Client: My target is a YchJ-like middle NTF2-like domain-containing protein from the PVC group, possibly just one domain of it. The site spans helices, strands and loops, mixing aromatic and acidic side chains.

The target: MHQKCLCHSNKPYEDCCKPFHLETQYPDPVQLMRSRFSAYALGLVNYIIETTHKEHPDFKKDLDVWKEEIEFFCEATEFVNLKIMEKEIFQTQANVTFIAYLKQDGNSIKLFEKSLFLKENERWLYHSGQVELLK

The starting nanobody, numbered sequentially rather than by an antibody scheme: QVQLVESGGGLVQAGGSLRLSCAASGFTLSSYDAWWYRQAPGKEREWVAAISPNGSIIWYADSVKGRFTISRDNAKNTVYLQMNSLKPEDTAVYYCNVKQRLITSNGKSYWGQGTQVTVSA

A model of the two together, with the target as the first chain:
């Protein structure tokens, strides 16, 4: 049985996010958004940290604390669905707009975000996002 | 004005107890994960306990499991840390932190200023 990727692309994990999680390929901005979503769903904490831009407010000196915070979030959250709404990709910047469907403590959450990605040393990194909770 | 304010720290003898409180004002805690951290002199900050919004998921660091209890009262907008059987190695500044559960880690996060706990032999 082949598992569908938890980024909700409807592709097998092996043909979708796995190469990015193993770092044998670098994702483009949309692939980066999808692979971070599936990384959260799989509890791949190091992938989240390694794909976060150094200017991100949550980039912390205390790495072990940050890892455990991400682990707690992953345990407490079901990652139900992901829909990419829009993308704007420039040479060194990109915006990806998406809706994430989460469940926490039995409550459904619909999260709308416009994410900013920056390219450094030929690698896209997550920088920041403007977030809104939808009804 | 958004604030988290810790209280309840102090000096206590080994084997004693303290209860820390973390009260939020200017926002509602009920949708936030709550964490207690501590930092001893010359050491890096470490997490101590965490609790989900409705309390269904609770974590403790191994060093405090069985001695510390995290709880929350969302109606009072407050998080608690009951610390029993205190040891000198529990001496630290204790910080309350709350985090909005968002996939992007860009959710709101607030820190208190910390409260000193000192455990004498």
């Amino acid at each position: 049985m082949h598992q569908k990727c938890l980024c909700h692309s409807n592709k097998p994990y092996e043909d979708c996010c796995k190469p990015f999680h193993l770092e044998t390929q670098y994702p483009d901005p949309v692939q980066l958004m999808r692979s971070r979503f599936s990384a959260y769903a799989l509890g791949l904490v190091n992938y989240i940290i390694e794909t976060t831009h150094k200017e991100h407010p949550d980039f912390k000196k205390d790495l072990d604390v940050w890892k455990e915070e991400i682990e707690f979030f992953c345990e407490a959250t079901e990652f139900v669905n992901l829909k990419i709404m829009e993308k704007e990709i420039f040479q060194t910047q990109a915006n990806v707009t998406f809706i994430a469907y989460l469940k926490q403590d039995g409550n459904s959450i619909k999260l709308f975000e416009k994410s900013l990605f920056l390219k450094e040393n030929e690698r896209w990194l997550y920088h920041s996002g403007q977030v809104e909770l939808l009804k | 004005q958004v604030q988290l304010v810790e209280s309840g720290g102090g000096l206590v003898q080994a084997g004693g107890s303290l209860r820390l409180s973390c009260a939020a004002s200017g926002f509602t805690l009920s949708s936030y994960d709550a964490w207690w951290y501590r930092q001893a002199p010359g050491k890096e900050r470490e997490w101590v306990a965490a609790i989900s919004p409705n309390g269904s998921i609770i974590w403790y660091a191994d060093s405090v499991k069985g001695r510390f209890t995290i709880s929350r009262d969302n109606a009072k907008n407050t998080v608690y840390l009951q610390m029993n059987s205190l040891k000198p190695e529990d001496t630290a500044v204790y910080y309350c932190n709350v985090k909005q559960r968002l996939i992007t880690s860009n959710g709101k996060s607030y820190w208190g200023q910390g409260t000193q706990v000192t455990v004498s032999a």

Consultant: Every structure and every shift in binding discussed here is a computed prediction, with no measurement to confirm it. Each mutant is compared with the best design so far, the incumbent.

Client: What do the binder substitutions D33->N, I57->K and L102->I do together?

Consultant: The modelled interaction gets weaker. In CDR1, N33 still rests against target F72, but CDR2 position 57 loses that ring. In CDR3, I102 gives up target L111 and only grazes target F73. Lost hydrophobic packing is a plausible cause, though no single substitution can be blamed.

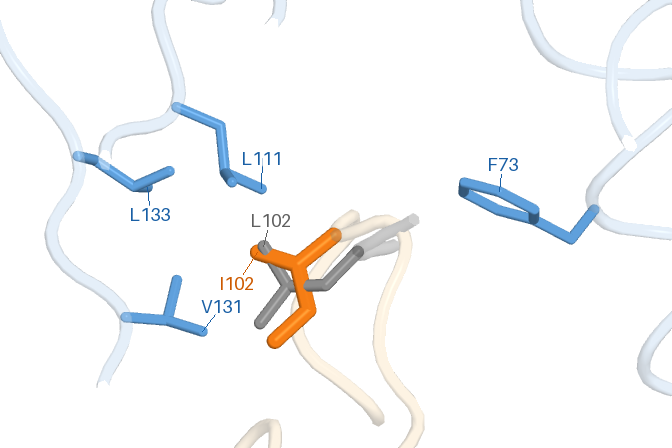
Binder L102->I beside target F73, L111 and V131, with the old side chain gray, the new one orange and target residues blue. Dashes in these pictures mark polar contacts in a single prediction; the text goes by what most predictions agree on, which may be fewer bonds.

Client: And A50->L with K99->Y?

Consultant: That mutant is far less likely to bind, by the model. Binder A50 sits against target F72, and binder K99 forms a salt bridge with target E69. Leucine may crowd the ring and tyrosine lacks the charge, but the mutant's placement is too uncertain to tell.

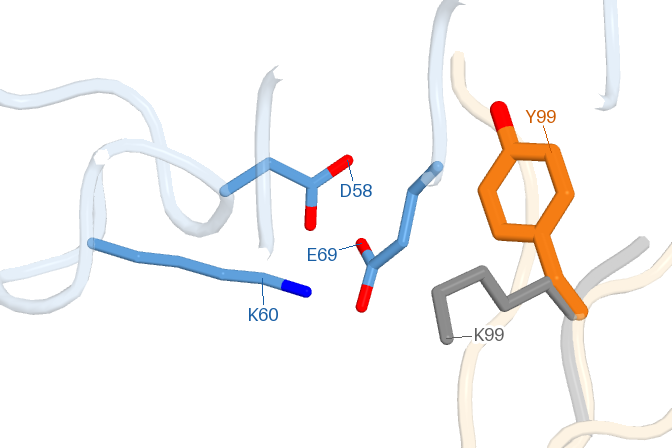
Binder K99->Y, overlaid on the earlier pose, near target D58, K60 and E69.

Client: What about R101->S and S105->G in CDR3?

Consultant: The pair is predicted to be harmful. Binder R101 hydrogen-bonds to the backbone of target A76 and pairs with target D105, while binder S105 has no steady partner. No reliable pose emerges; serine's shorter reach or glycine's flexibility could be responsible.

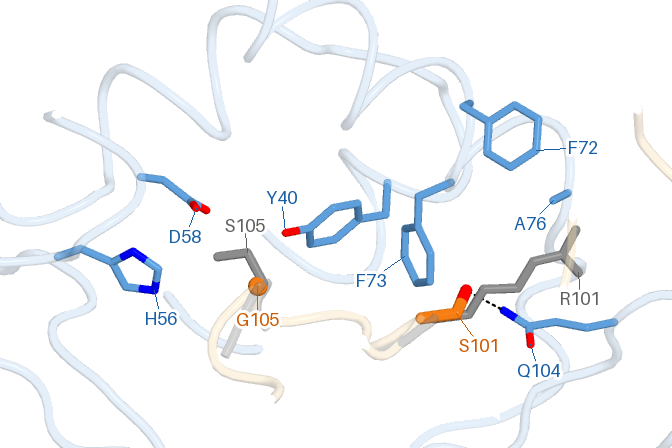
Binder R101->S and S105->G with target D58, F73, A76 and Q104.

Client: How does K99->E fare alone?

Consultant: The modelled interface deteriorates sharply. The new contacts are uncertain, but the charge reversal probably turns attraction to target E69 into repulsion.

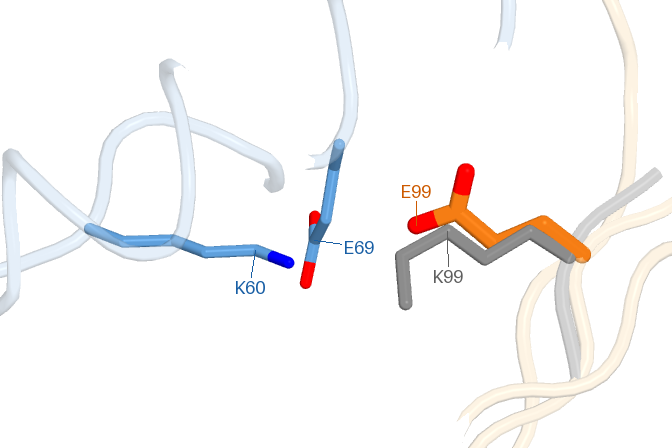
Binder K99->E, overlaid on the earlier pose, near target K60 and E69.

Client: And I103->L?

Consultant: It is expected to help, and this mutant becomes the incumbent. This CDR3 residue stays among target F37, Y40, F73 and F79, trading target L111 for F98. Leucine branches farther from the backbone, which may suit this aromatic pocket. Binder S105 and N106 also gain hydrogen bonds to target D58 and Y126, respectively.

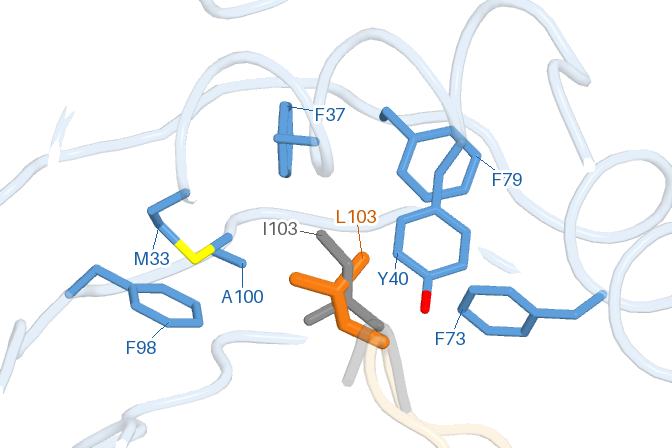
Binder I103->L among target F37, Y40, F73, F79 and F98.

Client: What comes of P53->T with N106->H?

Consultant: The modelled interaction is essentially unchanged, so neither is kept. Binder T53 hydrogen-bonds to target D105, which proline only brushes. Binder H106 retains the bond to target Y126 and adds target S128, G129 and V131. The extra contacts bring no evident benefit.

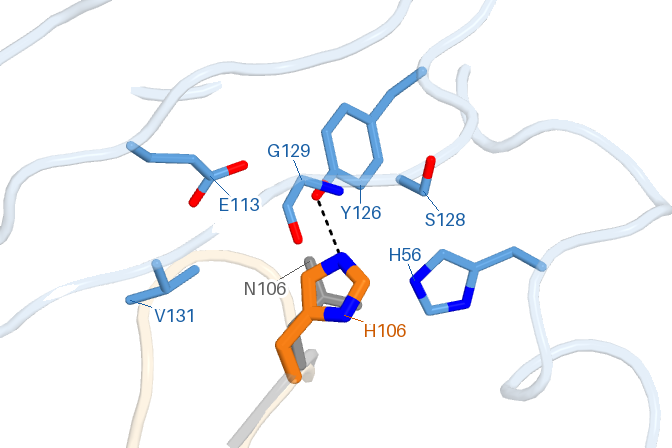
Binder N106->H with target Y126, S128, G129 and V131.

Client: Suppose R101->F is combined with L102->S?

Consultant: That is expected to hurt. Binder F101 reaches target F73, L102 and L111 but forfeits the salt bridge to target D105. Binder S102 exchanges packing against target L111 and V131 for a hydrogen bond to target E113, perhaps a poor trade on a greasy surface. The two effects cannot be separated.

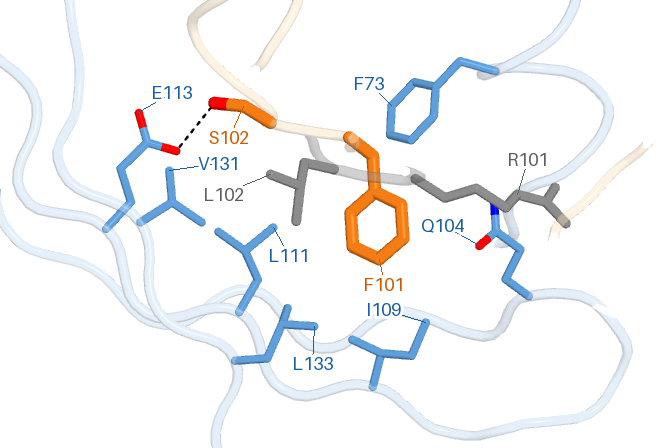
Binder R101->F and L102->S with target F73, L111, E113 and V131.

Client: What about P53->T, N54->Q and I57->T in CDR2?

Consultant: The modelled interaction gets much stronger, and all three join the incumbent. Their own contacts hardly change: binder T53 and Q54 lie by target D105, and binder T57 against target F72, E75 and A76. However, target D105 gains hydrogen bonds from binder S52 and the backbones of G55 and S56, while losing the S56 side-chain bond. Binder E44 also moves away from the like-charged target D62. The loop may cradle D105 better, but the credit belongs to the set.

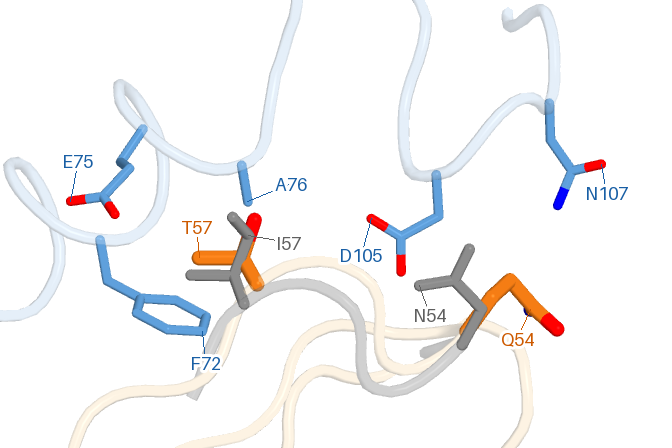
Binder I57->T and N54->Q with target F72, E75, A76 and D105.

Client: And N106->H by itself?

Consultant: It is predicted to be harmless, with no gain, and the incumbent stays. Binder N106 now only skims target H56, P57 and D58. Histidine settles against H56, apparently a contact of little value.

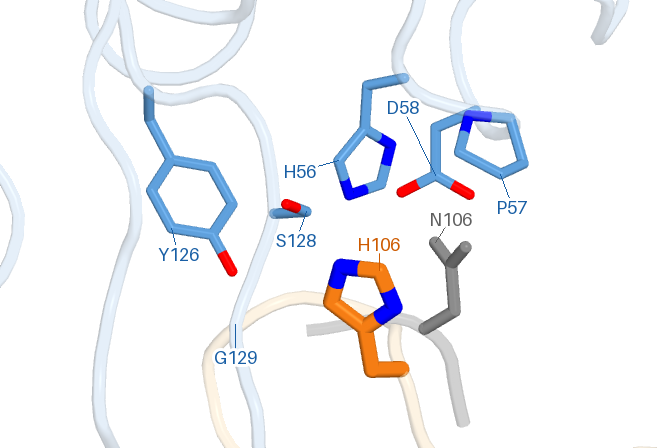
Binder N106->H near target H56, P57 and D58.

Client: How about L102->V?

Consultant: This mutant is less likely to bind, by the model. Valine touches target L111 and V131 just as leucine does, so the local contacts do not explain it. Elsewhere, binder W35 loses target E68, and binder E44 again approaches target D62.

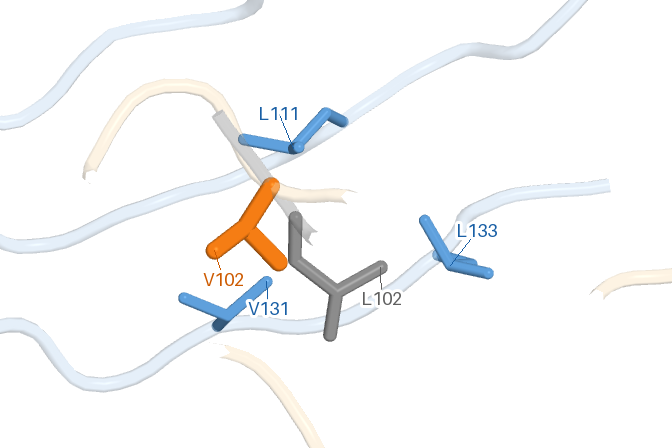
Binder L102->V with target L111, V131 and L133.

Client: What happens with R101->I and G107->F?

Consultant: The modelled interface holds level, leaving the incumbent in place. There, binder R101 now pairs with target D58 and leans on target F73. Isoleucine keeps only the ring contact, while binder F107 meets D58, where glycine has no steady partner. The salt bridge may be dispensable or compensated.

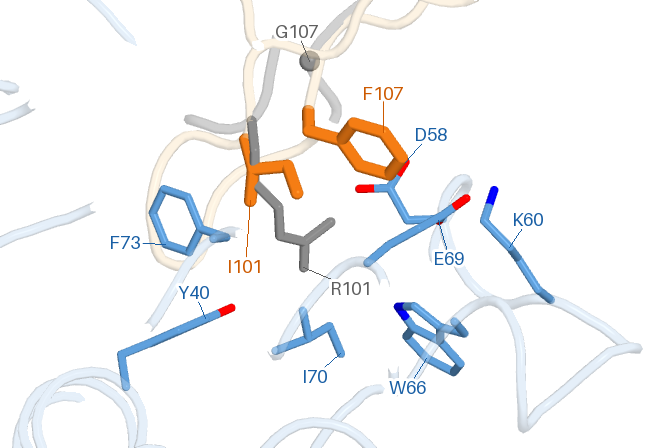
Binder R101->I and G107->F with target Y40, D58 and F73.

Client: And L103->F with N106->I?

Consultant: They are expected neither to help nor to hurt, and are not carried forward. Binder F103 keeps the aromatic neighbors and also reaches target M33, A100, L102 and L111, but loses the backbone hydrogen bond to target Y40. Binder position 106 stays peripheral. The pocket seems to accept a larger side chain.

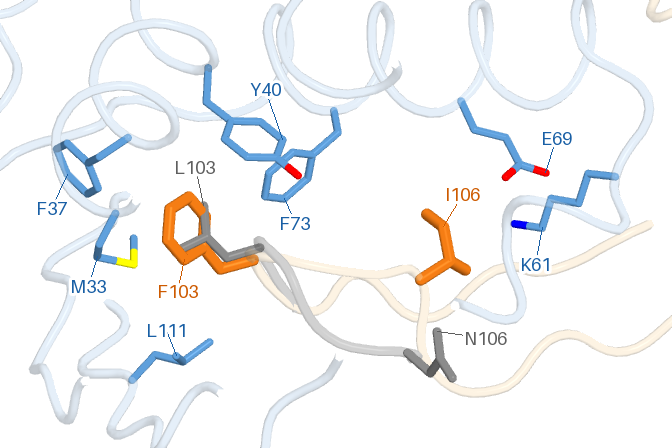
Binder L103->F and N106->I with target M33, F37, Y40, K61 and F73.

Client: What does R101->I do alone?

Consultant: The mutant is about as likely to bind, by the model, so the incumbent stands. Isoleucine loses the salt bridge to target D58, keeps target F73 and adds target I109. Hydrophobic packing may offset the missing charge.

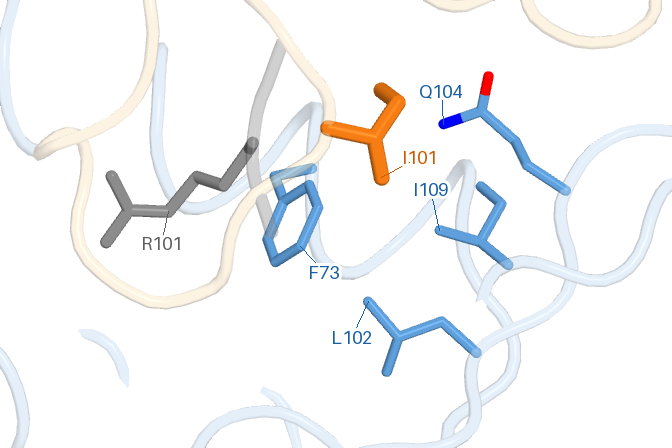
Binder R101->I near target F73, Q104 and I109, with the old binder overlaid on the new pose.

Client: And R101->I together with L102->V?

Consultant: The modelled interface improves, making this the incumbent. Binder I101 leaves target D58 and F73 for Q104 and I109, while binder V102 holds target L111 and V131. Binder D33 and Y37 gain hydrogen bonds to target Q104 and E69, although they also do so with R101->I alone. Since one substitution is neutral and the other harmful in separate predictions, the neighbors probably adjust the loop's fit jointly.

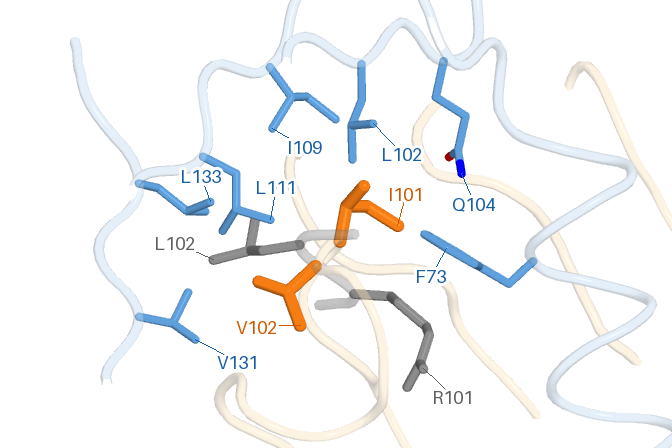
Binder R101->I and L102->V near target Q104, I109, L111 and V131, with the old binder overlaid on the new pose.

Client: What about A50->I with K99->R?

Consultant: The modelled interaction weakens, and both are dropped. Binder I50 still touches target F72, but binder W35 loses that ring. Binder R99 keeps the salt bridge to target E69 yet comes close to the positive target K61. Either crowding or repulsion could contribute.

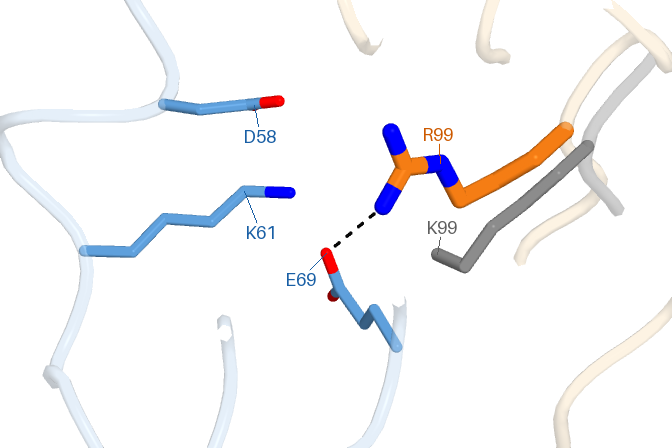
Binder K99->R with target D58, K61 and E69.

Client: Which design comes out best overall?

Consultant: The one carrying P53->T, N54->Q, I57->T, R101->I, L102->V and I103->L. Its interface is confidently predicted, and its modelled interaction is far stronger than the starting design's.

Its sequence: QVQLVESGGGLVQAGGSLRLSCAASGFTLSSYDAWWYRQAPGKEREWVAAISTQGSTIWYADSVKGRFTISRDNAKNTVYLQMNSLKPEDTAVYYCNVKQIVLTSNGKSYWGQGTQVTVSA

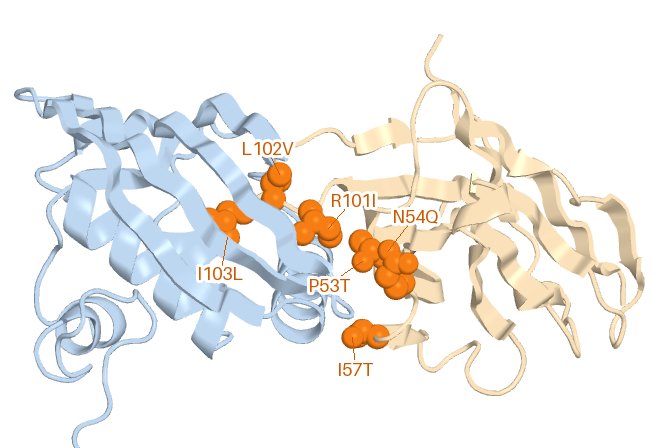
The whole final complex, with the target pale blue, the binder pale orange and side chains that differ from the start as orange spheres.

Client: So what does this target want from a binder?

Consultant: The predictions favor a hydrophobic CDR3 stretch: leucine at 103 in the aromatic pocket, with isoleucine at 101 and valine at 102 adopted together. They favor a polar CDR2 with T53, Q54 and T57, whose backbone bonds to target D105. Along the target helix bearing E68, E69 and F72, binder K99 supplies a complementary charge, while binder W35, W47 and W59 provide packing, though no mutant tests these tryptophans.

They argue most clearly against an acid at binder position 99. Larger residues at 50 and serine at 101 or 102 also look risky, but appear only in combinations. Extra contacts at 106 bring no predicted gain.